A two-helix minibinder against a universal stress protein

We start with a minibinder of 64 residues that lays two helices against its target, a universal stress protein from Gammaproteobacteria. Every structure here is predicted, and every verdict on binding is computed from the modelled interface, not measured.

The target sequence: MYKRVLFATDFDEVGVRAAEKAKKISDENGADLILVHVVEPIPAYAYPGFAGFAEVEMSIREQAEKELNELAEKLGVDEKHRFIEFGSTKNEILRVAKEHKIDLIVTGSHGKHGLSLLLGSTANAILHGAECDVLIVRPKVNH

The starting design: MRKKTGGEREREKRELEKLFYETVRSYFAASKALPKAGEYRLRKELKKSFYEALVEFGMAFAAI

The two are predicted to dock like this:
């Protein structure tokens, strides 16, 4: 059914369950599993003469690369199928999906705002902008 | 309103840079210490607070 599955992760607890579902779907279909994480821009601008903001952005990126590589090794995802992107999360996920001819996007239901009662803004934007199937993995219901 | 000397501005800059790097170090240490499972709300709040601090640092640097 699917040939190329994209998993978009924020490395949260819902993301771990979503990763496992994406891996299972990919294995059952003999599909490639591709991983993406988007590093969001720092809201503040860099100031002339102070490199610290650029250094922080680099450190954030390096941490994300480490976390993505750890997840990818756990899932058996090859280095050529691991992507760290910088920019708008929704735009970069949609761009990667189109560029790599993804036929299923897997992601969690909550965005970075965390206040949505139903669907986060990133997941909503992916649903509206995707040209392929989208699987939104919900958090487990706790009592 | 008193004008700052070049020495005063340079000392204030170095002090602000030190605080910036201490804040960054504290964020990454705290982020690493939080469990990935079960603490996603705390992780989101920590990241939000950190990004807000970065904006405040930007404004503070501009004021020097």
């Amino acid at each position: 059914m699917y040939k190329r599955v994209l998993f978009a992760t924020d490395f949260d607890e819902v993301g771990v369950r979503a990763a496992e579902k994406a891996k299972k779907i990919s294995d059952e279909n003999g599909a490639d599993l591709i991983l993406v994480h988007v590093v969001e821009p720092i809201p503040a601008y860099a100031y002339p003469g102070f490199a610290g903001f650029a250094e922080v952005e680099m450190s954030i990126r390096e941490q994300a690369e480490k976390e993505l590589n750890e997840l990818a090794e756990k899932l058996g995802v090859d280095e050529k199928h691991r992507f760290i992107e910088f920019g708008s999360t929704k735009n970069e996920i949609l761009r990667v999906a189109k560029e790599h001819k993804i036929d299923l996007i897997v992601t969690g239901s909550h965005g970075k705002h965390g206040l949505s009662l139903l669907l986060g803004s990133t997941a909503n934007a992916i649903l509206h902008g995707a040209e392929c199937d989208v699987l939104i993995v919900r958090p487990k219901v706790n009592h | 309103m008193r004008k700052k000397t070049g020495g005063e501005r340079e000392r204030e800059k170095r002090e602000l840079e030190k605080l910036f790097y201490e804040t960054v170090r504290s964020y990454f240490a705290a982020s690493k210490a939080l469990p990935k499972a079960g603490e996603y709300r705390l992780r989101k709040e920590l990241k939000k607070s950190f990004y807000e601090a970065l904006v405040e640092f930007g404004m503070a640097f501009a004021a020097i």

From the binder's first helix, Glu17, Phe20 and Tyr21 gather around target Phe50, which sits in a loop. Val24 and Phe28 follow the adjoining target helix from Val56 to Gln63. From the binder's second helix, Leu54, Phe57 and Phe61 meet target Phe53, Tyr51 and Val55 cover target Pro43, and Tyr40 reaches target Glu13. Each round makes one substitution in the working design, meaning the best so far, and is judged against it.

We begin with Lys32→Glu, in the first helix, where the lysine has no lasting contact with the target. The variant is a better predicted binder and becomes the working design. Glu32 only grazes target Lys66, so the likely benefit is electrostatic: a negative charge replaces a positive one near a target lysine.

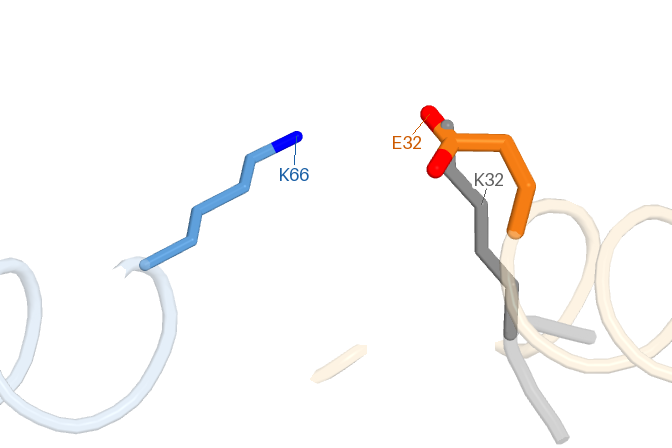
Lys32→Glu beside target Lys66, with the old side chain in gray, the new one in orange and the target residue in blue. The close-ups each come from a single predicted structure, whose polar contacts are dashed; the text follows the consensus of the predictions, so the two can differ.

Next door, Ser31→Asp replaces a serine that hydrogen-bonds to target Gln63. Predicted affinity is about the same, and the serine stays. Aspartate keeps the hydrogen bond but sits near the negative charge of target Glu67, which may offset any advantage.

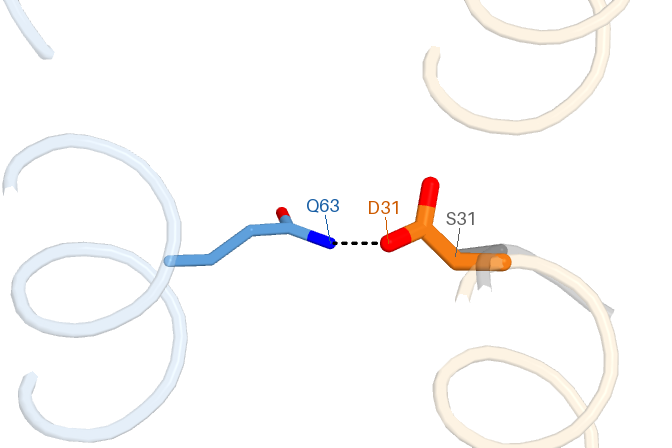
Ser31→Asp, shown with target Gln63.

Lys18→Arg changes a first-helix residue with no steady partner on the target. The two designs perform alike in silico, so we keep the lysine. Arginine finds no partner either, and preserving the charge away from the interface probably changes little.

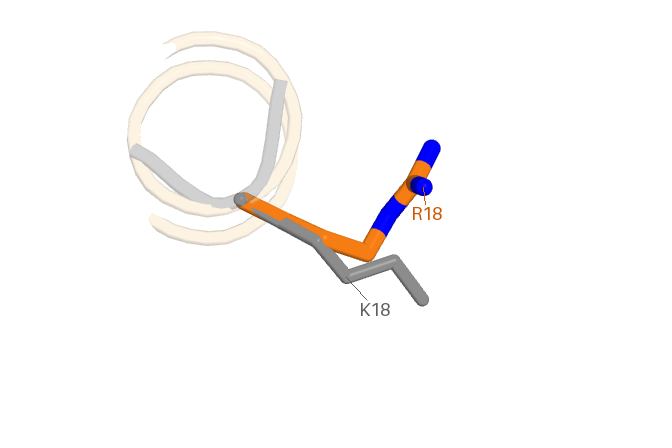
Lys18→Arg, with no target residue near enough to draw.

In the second helix, Gly58→Trp replaces a glycine that lightly touches target Ala44 and Phe53. This is a far poorer predicted binder, and it is dropped. The variant cannot be placed reliably on the target. A reasonable inference is that the surfaces come too close here to admit tryptophan's bulky rings.

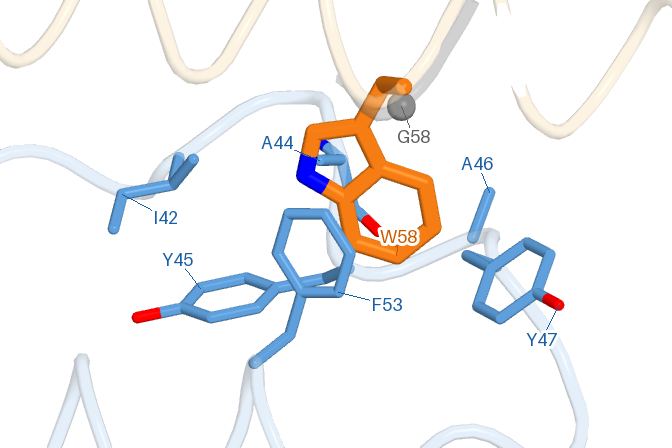
Gly58→Trp laid onto the earlier design's pose, among target Ile42, Ala44, Tyr45, Ala46, Tyr47 and Phe53.

Glu32→Ile takes us back to the glutamate that grazes target Lys66. Predicted affinity is much lower, so Glu32 remains. No dependable binding arrangement emerges. A greasy, branched side chain may suit this charged spot on the helix poorly, but the contacts don't explain so large a fall, since the original lysine allowed docking without any steady contact.

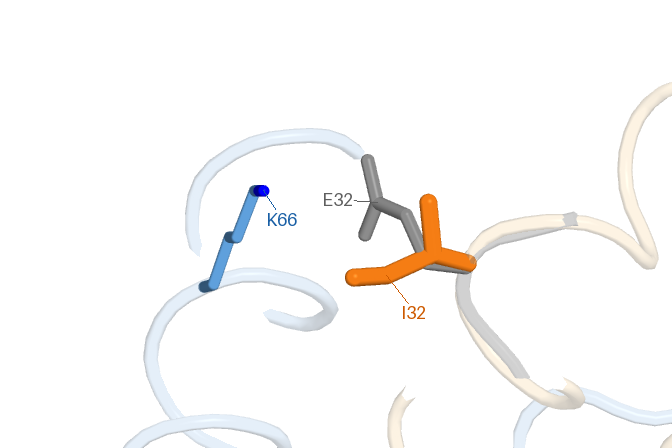
Glu32→Ile laid onto the earlier design's pose, next to target Lys66.

Now take Phe20→Met, in the first helix, where the ring nestles against target Phe50, Gly52, Phe53 and Val56. The variant underperforms badly in silico and is set aside. Its position on the target is uncertain. Methionine is hydrophobic too, so this patch probably needs the broad, rigid shape of a ring.

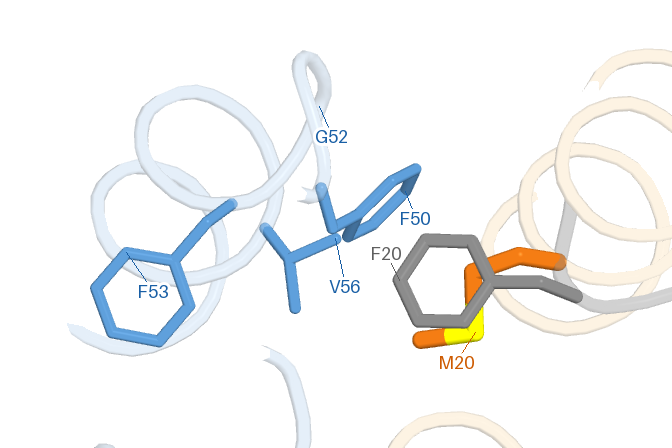
Phe20→Met among target Phe50, Gly52, Phe53 and Val56.

Ser31→Ala revisits the serine bonded to target Gln63. This substitution is expected to hurt, and we keep serine. Alanine makes no lasting contact, and binder Tyr27 also loses its hydrogen bond to Gln63. Since aspartate keeps the bond and is tolerated, a polar link to that glutamine seems useful in this design.

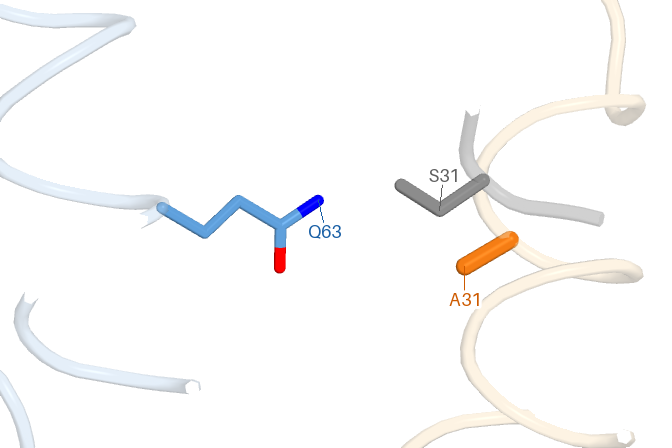
Ser31→Ala, shown with target Gln63.

Early in the first helix, Lys13→Arg alters a residue that just brushes target Tyr47. The variant outperforms the working design in silico and takes its place. Arg13 now rests against the tyrosine, plausibly because its flat, charged guanidinium group pairs well with an aromatic ring.

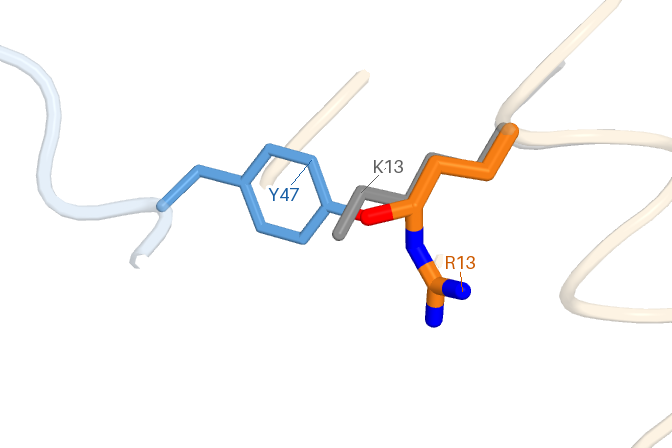
Lys13→Arg beside target Tyr47.

At the far end of that helix, Lys36→Arg makes the same exchange on a lysine that forms a salt bridge with target Glu70. Predicted binding is essentially unchanged, and Lys36 stays. Arginine keeps the bridge and adds some packing against Glu70, but either residue apparently supplies the charge that matters.

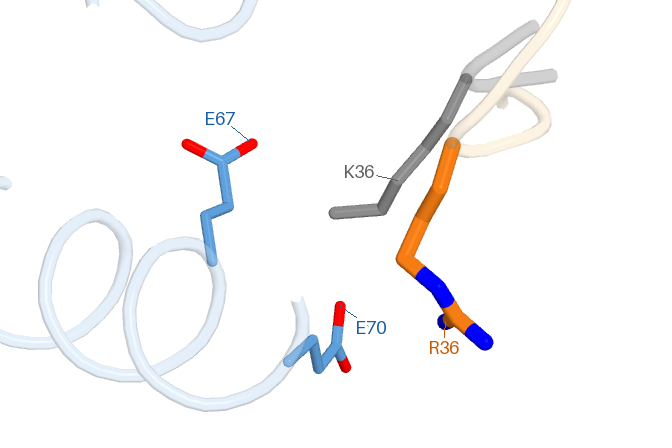
Lys36→Arg, with target Glu67 and Glu70.

One position back, Pro35→Arg replaces a proline that makes no regular contact with the target. Predicted affinity is much higher, and this becomes the working design. Arg35 lies against target Glu67 and forms salt bridges with it and Glu70, despite the nearby positive charge of target Lys66. Binder Arg43 also gains a bridge to Glu67, while binder Tyr51 and Phe57 gain packing on target Pro43 and Phe53, respectively. In exchange, binder Phe28 and Ser31 let go of target Gln63, and binder Lys36 loses its bridge to Glu70. The new charge pairing probably helps, and removing a proline may also relieve the helix, though this round cannot separate the two effects.

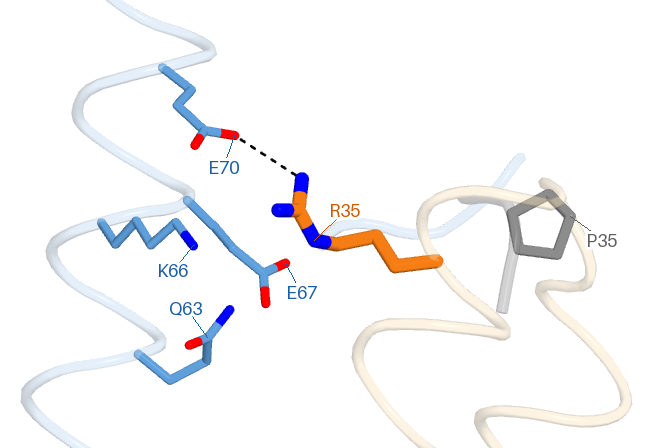
Pro35→Arg, with the old binder laid onto the new pose, near target Gln63, Lys66, Glu67 and Glu70.

Val55→Ala concerns a second-helix residue resting on target Pro43. The result is a tie in silico, so valine is retained. Alanine still reaches the proline, and binder Leu54 now touches it too, which may make up for the smaller side chain.

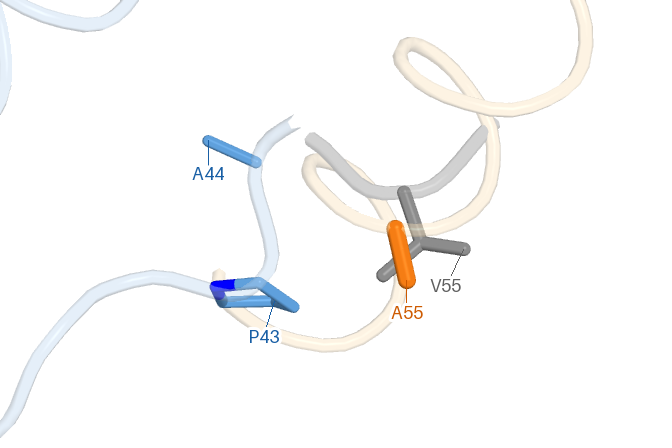
Val55→Ala, with target Pro43 and Ala44.

Near the start of the second helix, Tyr40→Arg replaces a ring lying against target Asp12 and Glu13. The variant is a poorer predicted binder and is not kept. Arginine touches both acids and target Val16 without forming a salt bridge, and binder Arg35 loses its bridge to target Glu67. The tyrosine may help seat this end of the binder in a way that an added charge does not.

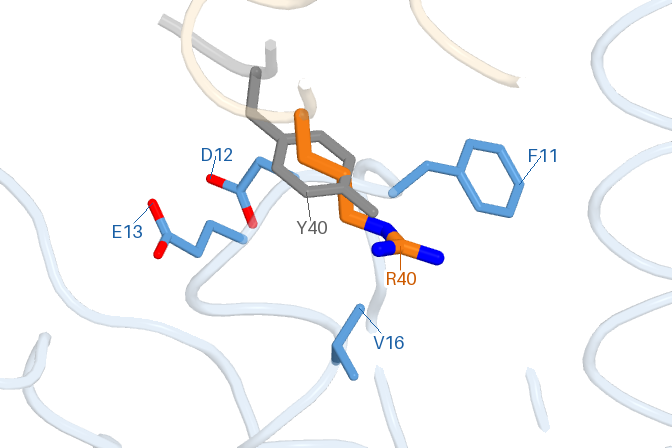
Tyr40→Arg among target Phe11, Asp12, Glu13 and Val16.

With Phe20→Ser we return to the ring that meets target Phe50, Gly52, Phe53 and Val56. The substitution is expected to hurt greatly, and Phe20 stays. Serine only skims Phe50, and the binder shifts. Its Phe28 regains target Gln63, but its Tyr21 leaves target Phe50 and its Arg35 no longer bridges to target Glu67. Together with the methionine result, this suggests that the ring anchors the whole arrangement.

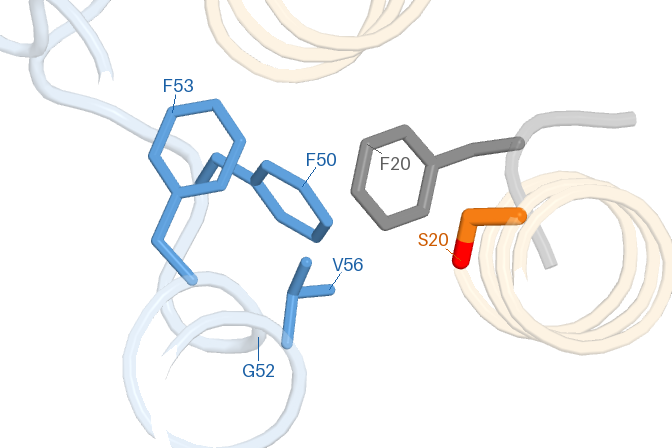
Phe20→Ser among target Phe50, Gly52, Phe53 and Val56.

A helical turn away, Glu17→Asp changes a side chain that lies along target Phe50. Predicted affinity is lower, so we keep glutamate. Aspartate hardly reaches the ring. Binder Tyr21 also loses Phe50, binder Tyr51 loses target Ile42, and the bridge from binder Arg35 to target Glu67 breaks. The charge is the same, so the side chain's length is probably what counts.

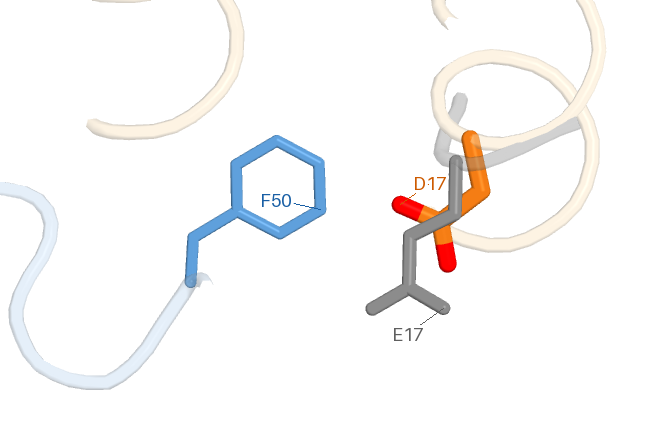
Glu17→Asp beside target Phe50.

Arg43→Leu replaces the second-helix arginine that pairs with target Glu67. The variant underperforms in silico, and the arginine remains. Leucine has no steady hold on the target, making the lost salt bridge the likely cause.

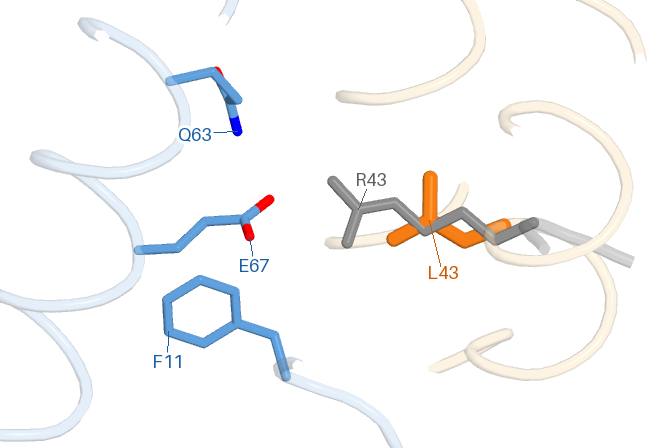
Arg43→Leu, with target Phe11, Gln63 and Glu67.

Arg13→Tyr changes the first-helix arginine, which in the current working design only brushes target Tyr47. Predicted affinity holds about level, and Arg13 is kept. Tyrosine brushes target Phe50 instead, apparently trading one marginal contact for another.

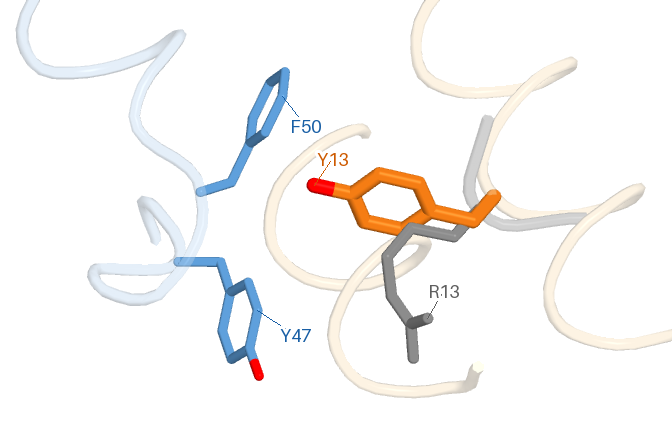
Arg13→Tyr, with target Tyr47 and Phe50.

The best design overall therefore carries Lys13→Arg, Lys32→Glu and Pro35→Arg. It is a far better predicted binder than the start, with a confidently modelled interface in which binder Glu32 forms a salt bridge with target Lys66.

The final sequence: MRKKTGGERERERRELEKLFYETVRSYFAASEALRKAGEYRLRKELKKSFYEALVEFGMAFAAI

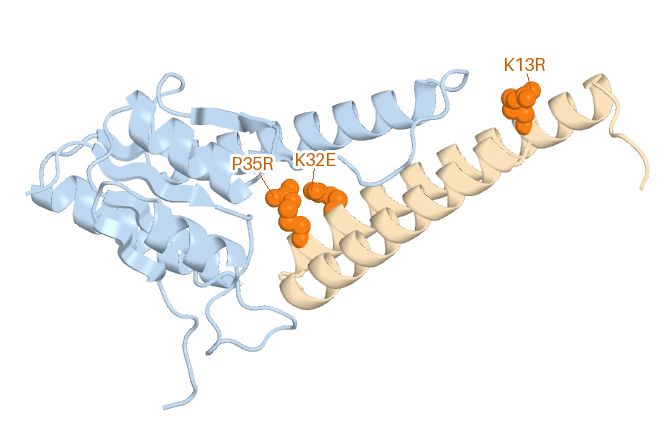
The whole final complex, with the target in pale blue, the binder in pale orange and the side chains that differ from the start as orange spheres.

So what does this target want? The predictions favor a hydrophobic centre built around target Phe50, Phe53 and Val56, with an aromatic ring at binder position 20 and the reach of glutamate at 17. Binder Tyr21, Val24, Phe50, Phe57 and Phe61 complete that patch, and binder Tyr51 and Leu54 cover the loop at target Ile42, although none of these is varied here. At the edges, tyrosine is preferred to arginine at binder position 40, arginine or tyrosine serves at 13, and valine or alanine at 55.

The predictions also favor matched charges along the target helix: binder arginines at 35 and 43 facing the acidic patch of Glu67 and Glu70, and a binder glutamate at 32 facing Lys66. A polar side chain at binder position 31 appears useful while it reaches target Gln63. On the binder, they argue against bulk at Gly58, against giving up the ring at 20 or shortening the side chain at 17, and against hydrophobic replacements for the charges at 32 and 43.